# Nanobody replacements against a Vps8 homolog

The target was the vacuolar protein sorting-associated protein 8 homolog from Clupeocephala: MVENSDFTPSQVLEFLCSPDDDSRHTERQQVLLELLQVGGVVQFDEGRLLGLAEKAEFYQICEFLYEQKHLYDKILDCYLRDPLRKEEIFNYIHNLLSMPGYSSEEKHCVWDKALLHIAELVTLDPAKSADLVAMHFPEEVRPIITRLQSLSVCVSLYLCLSFSLFRQ

The starting nanobody, numbered sequentially along its chain, was: QVQLVESGGGLVQPGGSLRLSCVASGFTISLFSMNWFRQAPGKEREFVAGVRHNGSYQYYADSVKGRFTVSRDDAKNTVYLQMNSLKPEDTGVYYCKRLLISFGRDLWGQGTQVTVSS

This is the structural model for those sequences.
């Protein structure tokens, strides 16, 4: 580890994002995230940083950068790509659709992206998928069932939707 | 140490005004949305007002629209809640909250008591 105060923000970012040891991947991401949160890298090039984070598979860094620009559908993409946090996607969608402070347009962009990946979401967790659809977009139930009718998970989704809609 | 500290609460008569402050330490608020919540005795914590990062977009619960104003001063690392035309139903503990919806590291202050009573 280098303890020289002469490092530029760009040099720090490239050091953290240049992995040659996968066992330290989580640690490096955490350090970079902490630096971003406290404003310690004030003069970073956001496009450069995003490119480095994508290559390093630092999905939490990507999410932070996308949220700074209010690109909530891009944050959904990060959850889909992150094998460690993929199941958290349902809480993310629910929170964004339920909380104040997000426009109808922002919410619809996230929902449109979720619908684009609905087969993957249903495969991951049909009960949570059903709860989201029943709670936030019940008018989408029939189109989703029709779209997925040839997949084995469609039966699981149909049963979960019946319970979710019945409970409402 | 990362923390939020609210102040400015107190006892006020109906129709009165208070200004709450929330001072952040250990991080810069410029990178986060900042919300105010409140909790009346025996009730769940409810949203009051918020202000997004990267702009002056403010949003309010219907029950406080037109009476409360939320603002931020990123240079002072502080969020404010100006409360006017206060009513007894505004009574409760007011909490400041830092959030990024995707981040999963919500931070709450300890709260400041507001009591509206004659």
């Amino acid at each position: 580890m280098v303890e020289n105060s002469d490092f530029t923000p760009s040099q720090v970012l490239e050091f953290l994002c240049s992995p040659d040891d996968d066992s330290r991947h989580t640690e490096r991401q955490q350090v970079l995230l902490e630096l971003l949160q406290v404003g310690g890298v004030v003069q970073f090039d956001e496009g450069r940083l995003l490119g480095l984070a994508e290559k390093a598979e630092f999905y939490q860094i990507c999410e932070f950068l996308y949220e700074q620009k209010h690109l909530y559908d891009k944050i959904l993409d990060c959850y889909l790509r992150d094998p460690l946090r993929k199941e958290e996607i349902f809480n993310y969608i629910h929170n964004l659709l339920s909380m104040p402070g997000y426009s109808s347009e922002e919410k619809h962009c996230v929902w449109d992206k979720a619908l684009l990946h609905i087969a993957e979401l249903v495969t991951l967790d049909p009960a949570k998928s059903a709860d989201l659809v029943a709670m936030h977009f019940p008018e989408e139930v029939r189109p989703i069932i029709t779209r997925l009718q040839s997949l084995s998970v469609c039966v699981s989704l149909y049963l979960c939707l019946s319970f979710s809609l019945f409970r409402q | 140490q990362v923390q939020l500290v609210e102040s400015g609460g107190g006892l006020v008569q109906p129709g009165g005004s208070l200004r709450l402050s929330c001072v952040a330490s250990g991080f810069t608020i410029s990178l986060f949305s900042m919300n105010w919540f409140r909790q009346a005795p025996g009730k769940e914590r409810e949203f009051v007002a918020g202000v997004r990062h990267n702009g002056s977009y403010q949003y309010y619960a219907d029950s406080v629209k037109g009476r409360f104003t939320v603002s931020r001063d990123d240079a002072k690392n502080t969020v404010y809640l100006q409360m006017n035309s206060l009513k007894p139903e505004d009574t409760g503990v007011y909490y400041c909250k830092r959030l990024l919806i995707s981040f999963g590291r919500d931070l709450w202050g300890q709260g400041t008591q507001v009591t509206v009573s004659s």

All structures and changes in binding described here were computed, not measured.

## Y57M

The complex bearing Y57M was predicted to be about as tight as the starting one, which remained the reference. In CDR2, Tyr57 had rested against the target's Gly101, whereas methionine only grazed it, so that contact seemed dispensable.

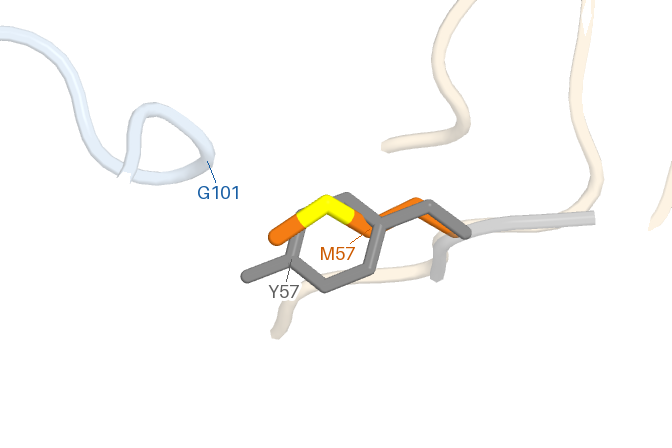
Y57M beside the target's Gly101, with the old side chain gray, the new one orange and target residues blue. In every panel, a dashed line is a polar contact in that particular model; the description keeps to bonds found in a majority of the models.

## Y59Q

Y59Q greatly weakened predicted binding. The CDR2 tyrosine had lain against the target's Pro100 and Gly101, while glutamine offered only a hydrogen bond to the Gly101 backbone. Aromatic rings stack well on proline, and the polar contact was apparently a poor substitute.

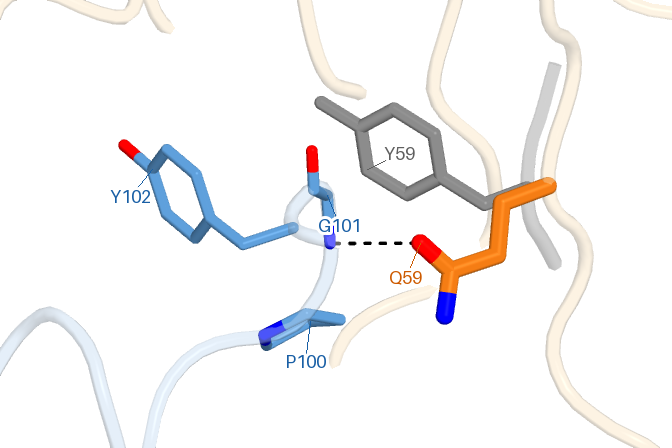
Y59Q with the target's Pro100, Gly101 and Tyr102.

## R98S/L100M/R105N

With R98S/L100M/R105N in CDR3, the nanobody was expected to be a far looser partner. In the reference, Arg98 had brushed the target's Gln37, Leu100 had packed against its Phe64 and Glu67, and Arg105 had hydrogen-bonded to its Gln30. The variant could not be placed reliably, and no single replacement could be blamed.

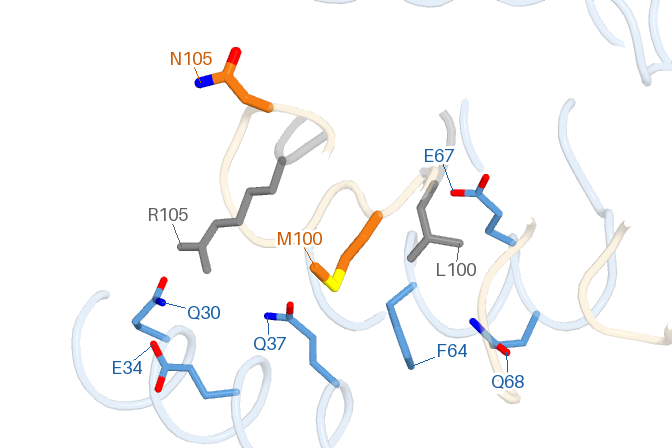
L100M and R105N, laid onto the earlier pose, near the target's Gln30, Phe64 and Glu67.

## N54L/I101F

The N54L/I101F complex was likely no different in strength from the reference. In CDR2, leucine traded a hydrogen bond to the target's Gln68 backbone for packing against that residue. In CDR3, phenylalanine kept isoleucine's contacts with the target's Tyr72, Asn95, Leu96 and Tyr102 and also reached Tyr92. The extra bulk fitted, but the pair brought no net gain.

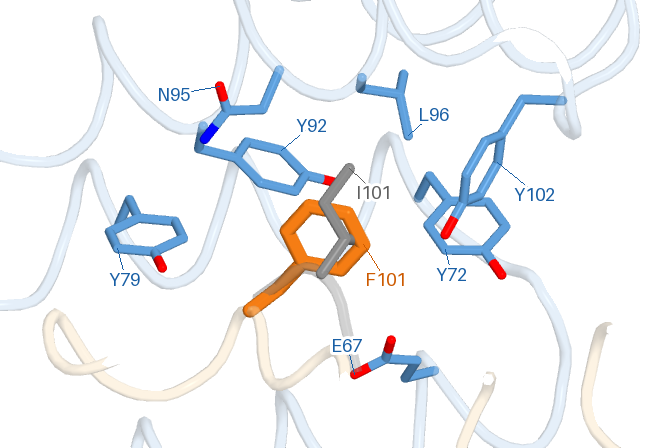
I101F among the target's Tyr72, Tyr92, Asn95, Leu96 and Tyr102.

## F27K/Y59L

The computed effect of F27K/Y59L was a large loss of binding. Phe27 in CDR1 had lightly touched the target's Gln37 and Val38, and Tyr59 had covered its Pro100 and Gly101. No dependable pose emerged. Losing the Tyr59 ring again was a plausible cause, though the lysine could also have contributed.

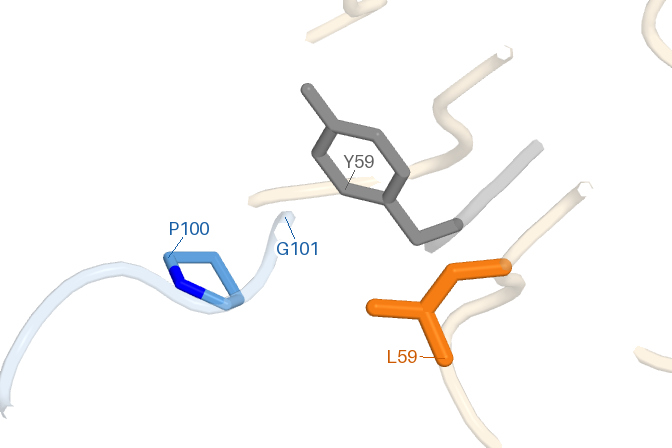
Y59L beside the target's Pro100 and Gly101.

## I101S

I101S made the nanobody a tighter predicted partner and became the reference. Serine gave up isoleucine's packing around the target's Leu96 and hydrogen-bonded to its Tyr79. CDR3 rearranged, bringing the binder's Ser102 against the target's Gln60 and Glu63, while Thr28 in CDR1 gained hydrogen bonds to the backbone of the target's Gln37 and Val38. The benefit may have come from this reseating as a whole.

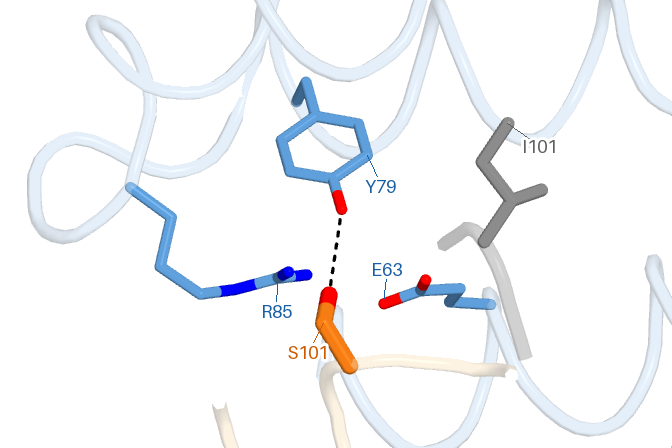
I101S, with the old binder laid onto the new pose, near the target's Glu63, Tyr79 and Arg85.

## F32S/R52T/Y57A

The complex bearing F32S/R52T/Y57A was likely far looser than the reference, and its geometry was uncertain. Phe32 had packed against the target's Gln37, and Tyr57 against its Gly101. Arg52 in CDR2 had formed a salt bridge with the target's Glu106 and hydrogen bonds to His70, Tyr72 and the Gly101 backbone. Threonine is too short and uncharged to reproduce that network, although its share of the loss was not isolated.

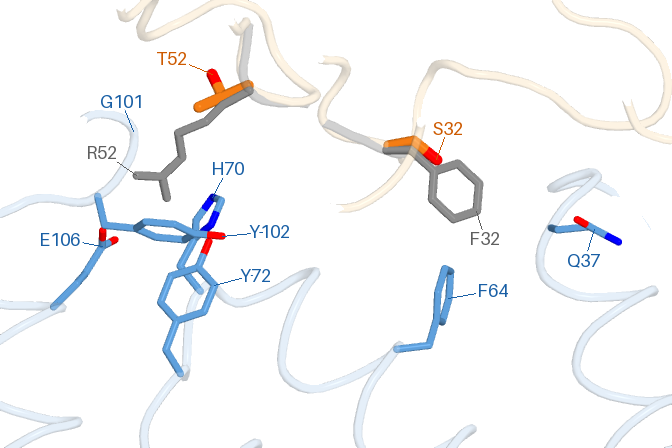
R52T and F32S, laid onto the earlier pose, with the target's Gln37, His70, Tyr72 and Glu106.

## S101M/S102D

S101M/S102D weakened modelled binding. Methionine exchanged the hydrogen bond to the target's Tyr79 for packing against Glu63 and Phe64. Aspartate held no lasting contact where Ser102 had met the target's Gln60 and Glu63. A carboxylate may have been unwelcome near Glu63 and Glu67, but the methionine could also have disturbed the loop.

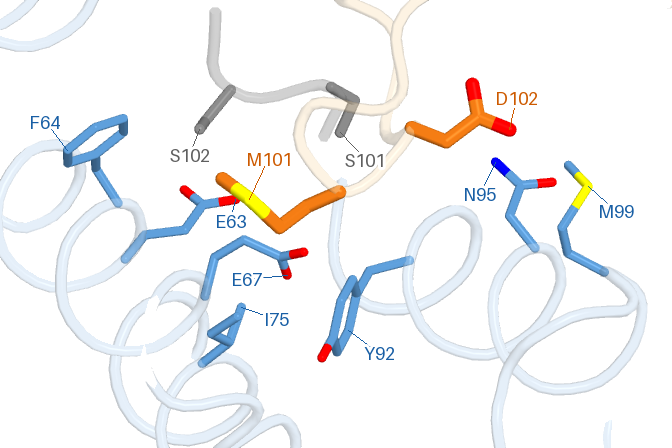
S101M and S102D, with the old binder laid onto the new pose, near the target's Glu63, Phe64 and Glu67.

## H53N/S102A

With H53N/S102A, the target was predicted to find a tighter partner, and the pair was carried forward. In CDR2, Asn53 kept histidine's hydrogen bond to the target's Glu67 backbone and bonded to His70 through its own backbone. Ala102 retained the backbone bond to the target's Gln60, added one to Glu63 and packed against Phe64, a ring that plausibly suited a methyl group. Either replacement could have supplied the gain.

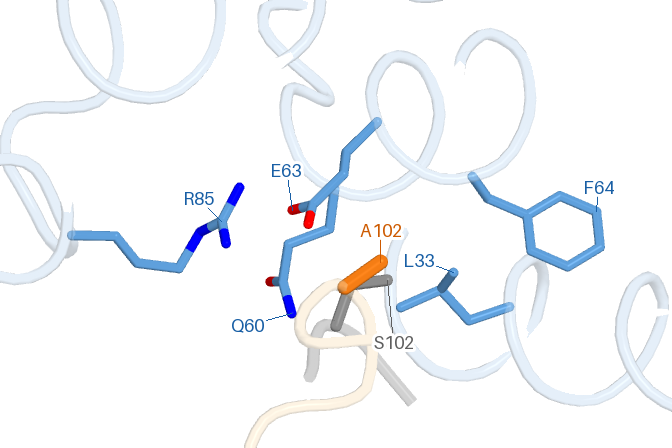
S102A with the target's Gln60, Glu63 and Phe64.

## L100W

The L100W complex was likely looser than the reference. Leucine had packed against the target's Phe64 and Glu67, while tryptophan kept Phe64 but reached toward Leu33 and Gln37. The binder's Asn53 and Asn54 each lost a hydrogen bond, suggesting that the larger ring unsettled CDR2.

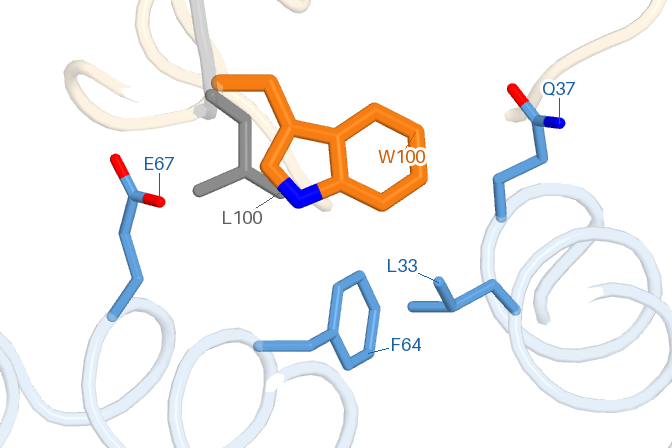
L100W among the target's Leu33, Gln37, Phe64 and Glu67.

## F27R

F27R sharply reduced predicted binding. Arginine preserved phenylalanine's packing against the target's Gln37 and even formed a salt bridge with Glu34. However, the binder's Thr28 lost both hydrogen bonds to the target backbone. Phe27 may have been holding CDR1 in shape, which would also fit the earlier lysine variant.

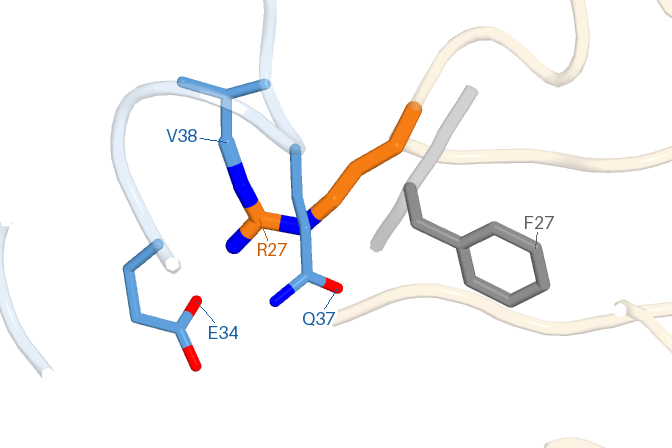
F27R beside the target's Glu34, Gln37 and Val38.

## S33T/S101V

S33T/S101V was expected to make the nanobody a looser partner. Ser33 in CDR1 had only skimmed the target's Glu67, and threonine made no persistent contact. Valine replaced Ser101's hydrogen bonds to the target's Glu63 and Tyr79 with packing against Tyr79 alone. The binder's Asn53 and Asn54 also lost hydrogen bonds, and the two replacements' effects could not be separated.

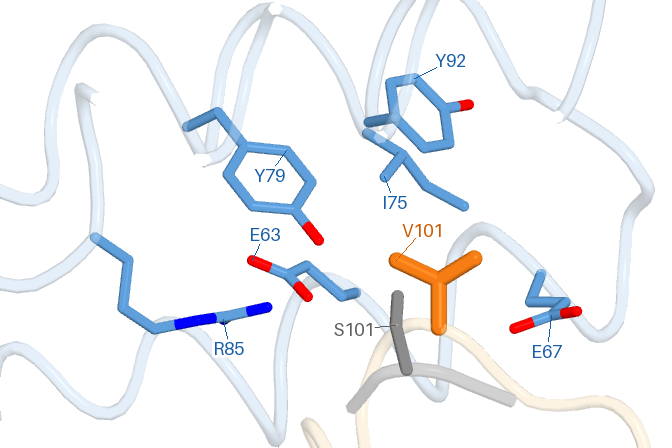
S101V near the target's Glu63, Glu67 and Tyr79.

## L31V/F32Y

The complex with L31V/F32Y in CDR1 was predicted to be much looser. Leu31 had packed against the target's Gln37 and made a backbone hydrogen bond to Gln68, whereas valine merely leaned on Gln68. Tyrosine scarcely reached the target's Gln37 and Phe64, both of which Phe32 had contacted. Despite the conservative chemistry, this patch seemed to demand a close fit.

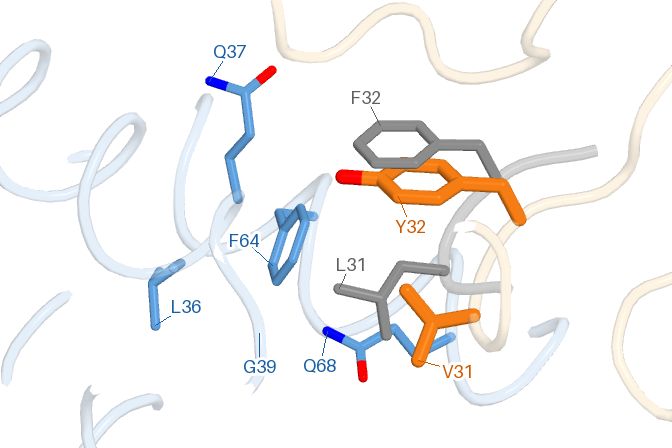
L31V and F32Y with the target's Gln37, Phe64 and Gln68.

## S101V/F103L/R105L

S101V/F103L/R105L strengthened computed binding, and this CDR3 variant became the reference. Val101 gave up serine's hydrogen bonds but this time settled against the target's Tyr92, Asn95, Leu96 and Tyr102, with a backbone bond to Glu67. Leu103 kept phenylalanine's contact with the target's Phe64 while moving from Leu33 and Gln37 to Gln60 and Glu63. Leu105 packed against the target's Gln37, where arginine had no stable contact. Given valine's different fate alongside S33T, its value probably depended on the surrounding sequence.

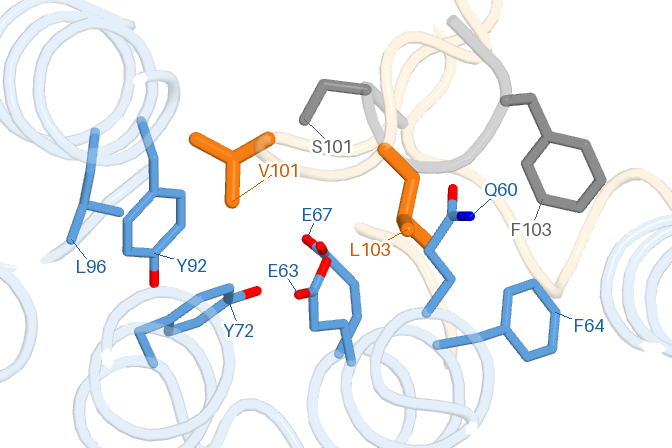
S101V and F103L, with the old binder laid onto the new pose, near the target's Glu63, Phe64, Tyr92 and Leu96.

## V101I/A102S

With V101I/A102S, the nanobody was an essentially unchanged partner in the prediction, and the reference stood. Isoleucine extended valine's packing to the target's Tyr72 and Met99. Serine kept alanine's contacts with the target's Tyr79 and Tyr92 and added a side-chain hydrogen bond to Glu67. These gains may have been offset by the binder's Arg52 losing its bond to the target's His70.

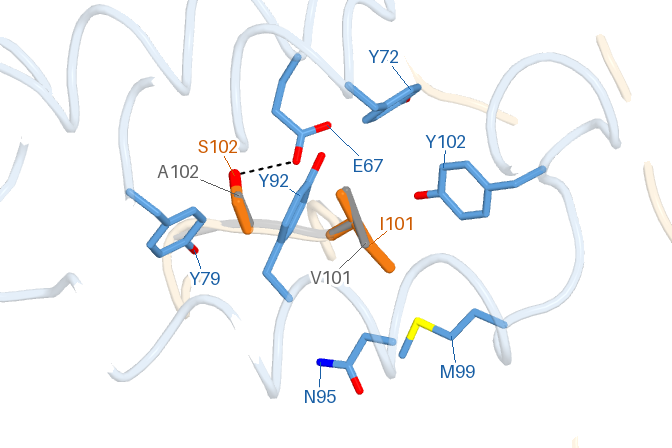
V101I and A102S among the target's Glu67, Tyr72, Tyr79, Tyr92 and Met99.

## Y59T/L103W

The Y59T/L103W complex was likely far looser than the reference. Threonine touched the target's Gly101 but lost tyrosine's contact with Pro100. Tryptophan abandoned leucine's packing against the target's Glu63 and Phe64, lying against Gln60 and Arg85 instead. Either could have hurt, though the outcome matched the other replacements of Tyr59.

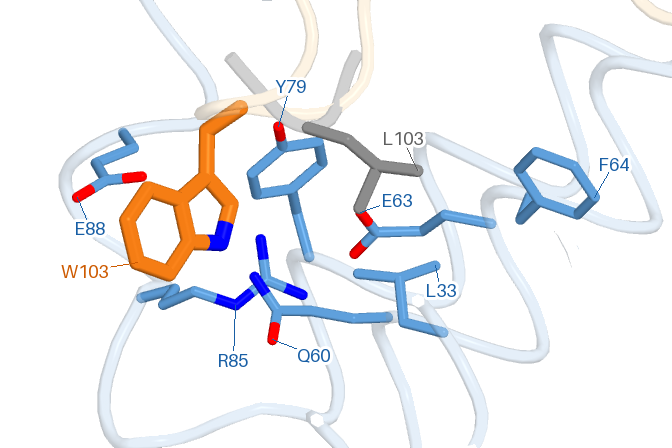
L103W near the target's Gln60, Glu63, Phe64 and Arg85.

## F32A

F32A alone greatly weakened predicted binding. Alanine could not maintain the ring's contact with the target's Gln37, and the binder's Thr28, Asn53 and Asn54 each lost a hydrogen bond. Phe32 therefore probably supported the neighboring loop positions as well as touching the target.

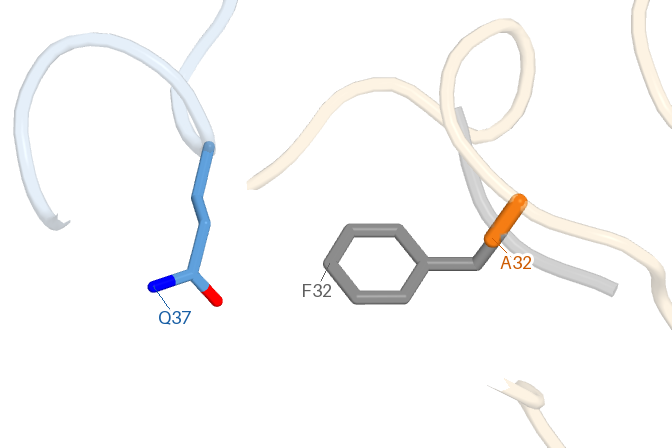
F32A beside the target's Gln37.

## A102G

A102G was expected to leave the nanobody an equivalent partner, and it was not carried forward. Glycine lost alanine's packing against the target's Tyr79 and Tyr92, but kept the backbone hydrogen bond to Glu67 and added one to Tyr79. The main chain seemed to matter more here than the methyl group.

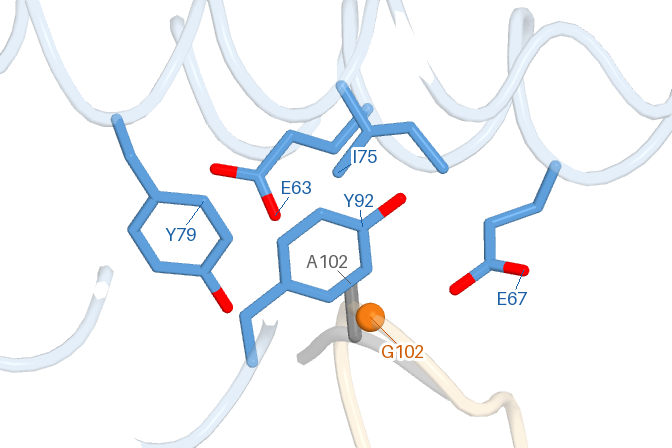
A102G with the target's Glu67, Tyr79 and Tyr92.

## The resulting design and the target's preferences

The best design combined H53N/I101V/S102A/F103L/R105L relative to the start. It was predicted to bind far better, with a confidently modelled interface: QVQLVESGGGLVQPGGSLRLSCVASGFTISLFSMNWFRQAPGKEREFVAGVRNNGSYQYYADSVKGRFTVSRDDAKNTVYLQMNSLKPEDTGVYYCKRLLVALGLDLWGQGTQVTVSS

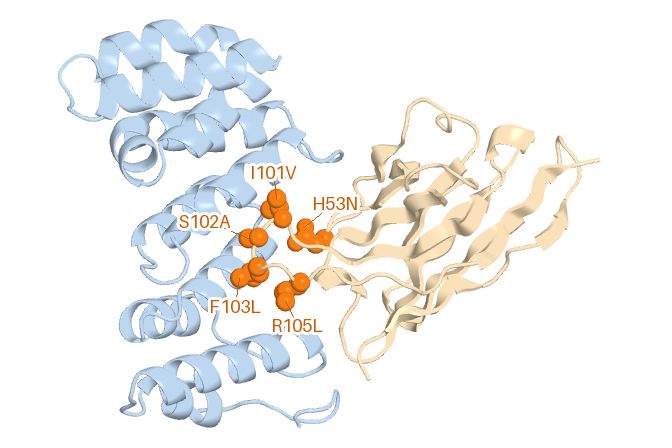
The whole complex, with the target pale blue, the binder pale orange and side chains differing from the start as orange spheres.

In CDR1, the predictions favored keeping Phe27, Leu31 and Phe32 against the target's Gln37, with Thr28 bonding to the backbone there. In CDR2, they favored the Tyr59 ring over the target's Pro100 and Gly101, Arg52 reaching its Glu106, and asparagines at 53 and 54 bonding to its Glu67, Gln68 and His70. Binder positions 54 and 57 tolerated some change.

In CDR3, the preferred combination had leucines at 100 and 103 against the target's Phe64 and another at 105 against its Gln37. Valine or isoleucine at 101 suited the patch around the target's Leu96, although serine worked in a different loop arrangement. Position 102 accepted small neutral residues whose backbone could bond to the target's Glu67.

The predictions argued against replacing Phe32 or Tyr59, a positive charge at 27 and tryptophan at 100. Tryptophan at 103, aspartate at 102 and loss of Arg52 also looked unfavorable, though each was tried only alongside other replacements. New contacts offered little when hydrogen bonds in CDR1 or CDR2 were lost with them.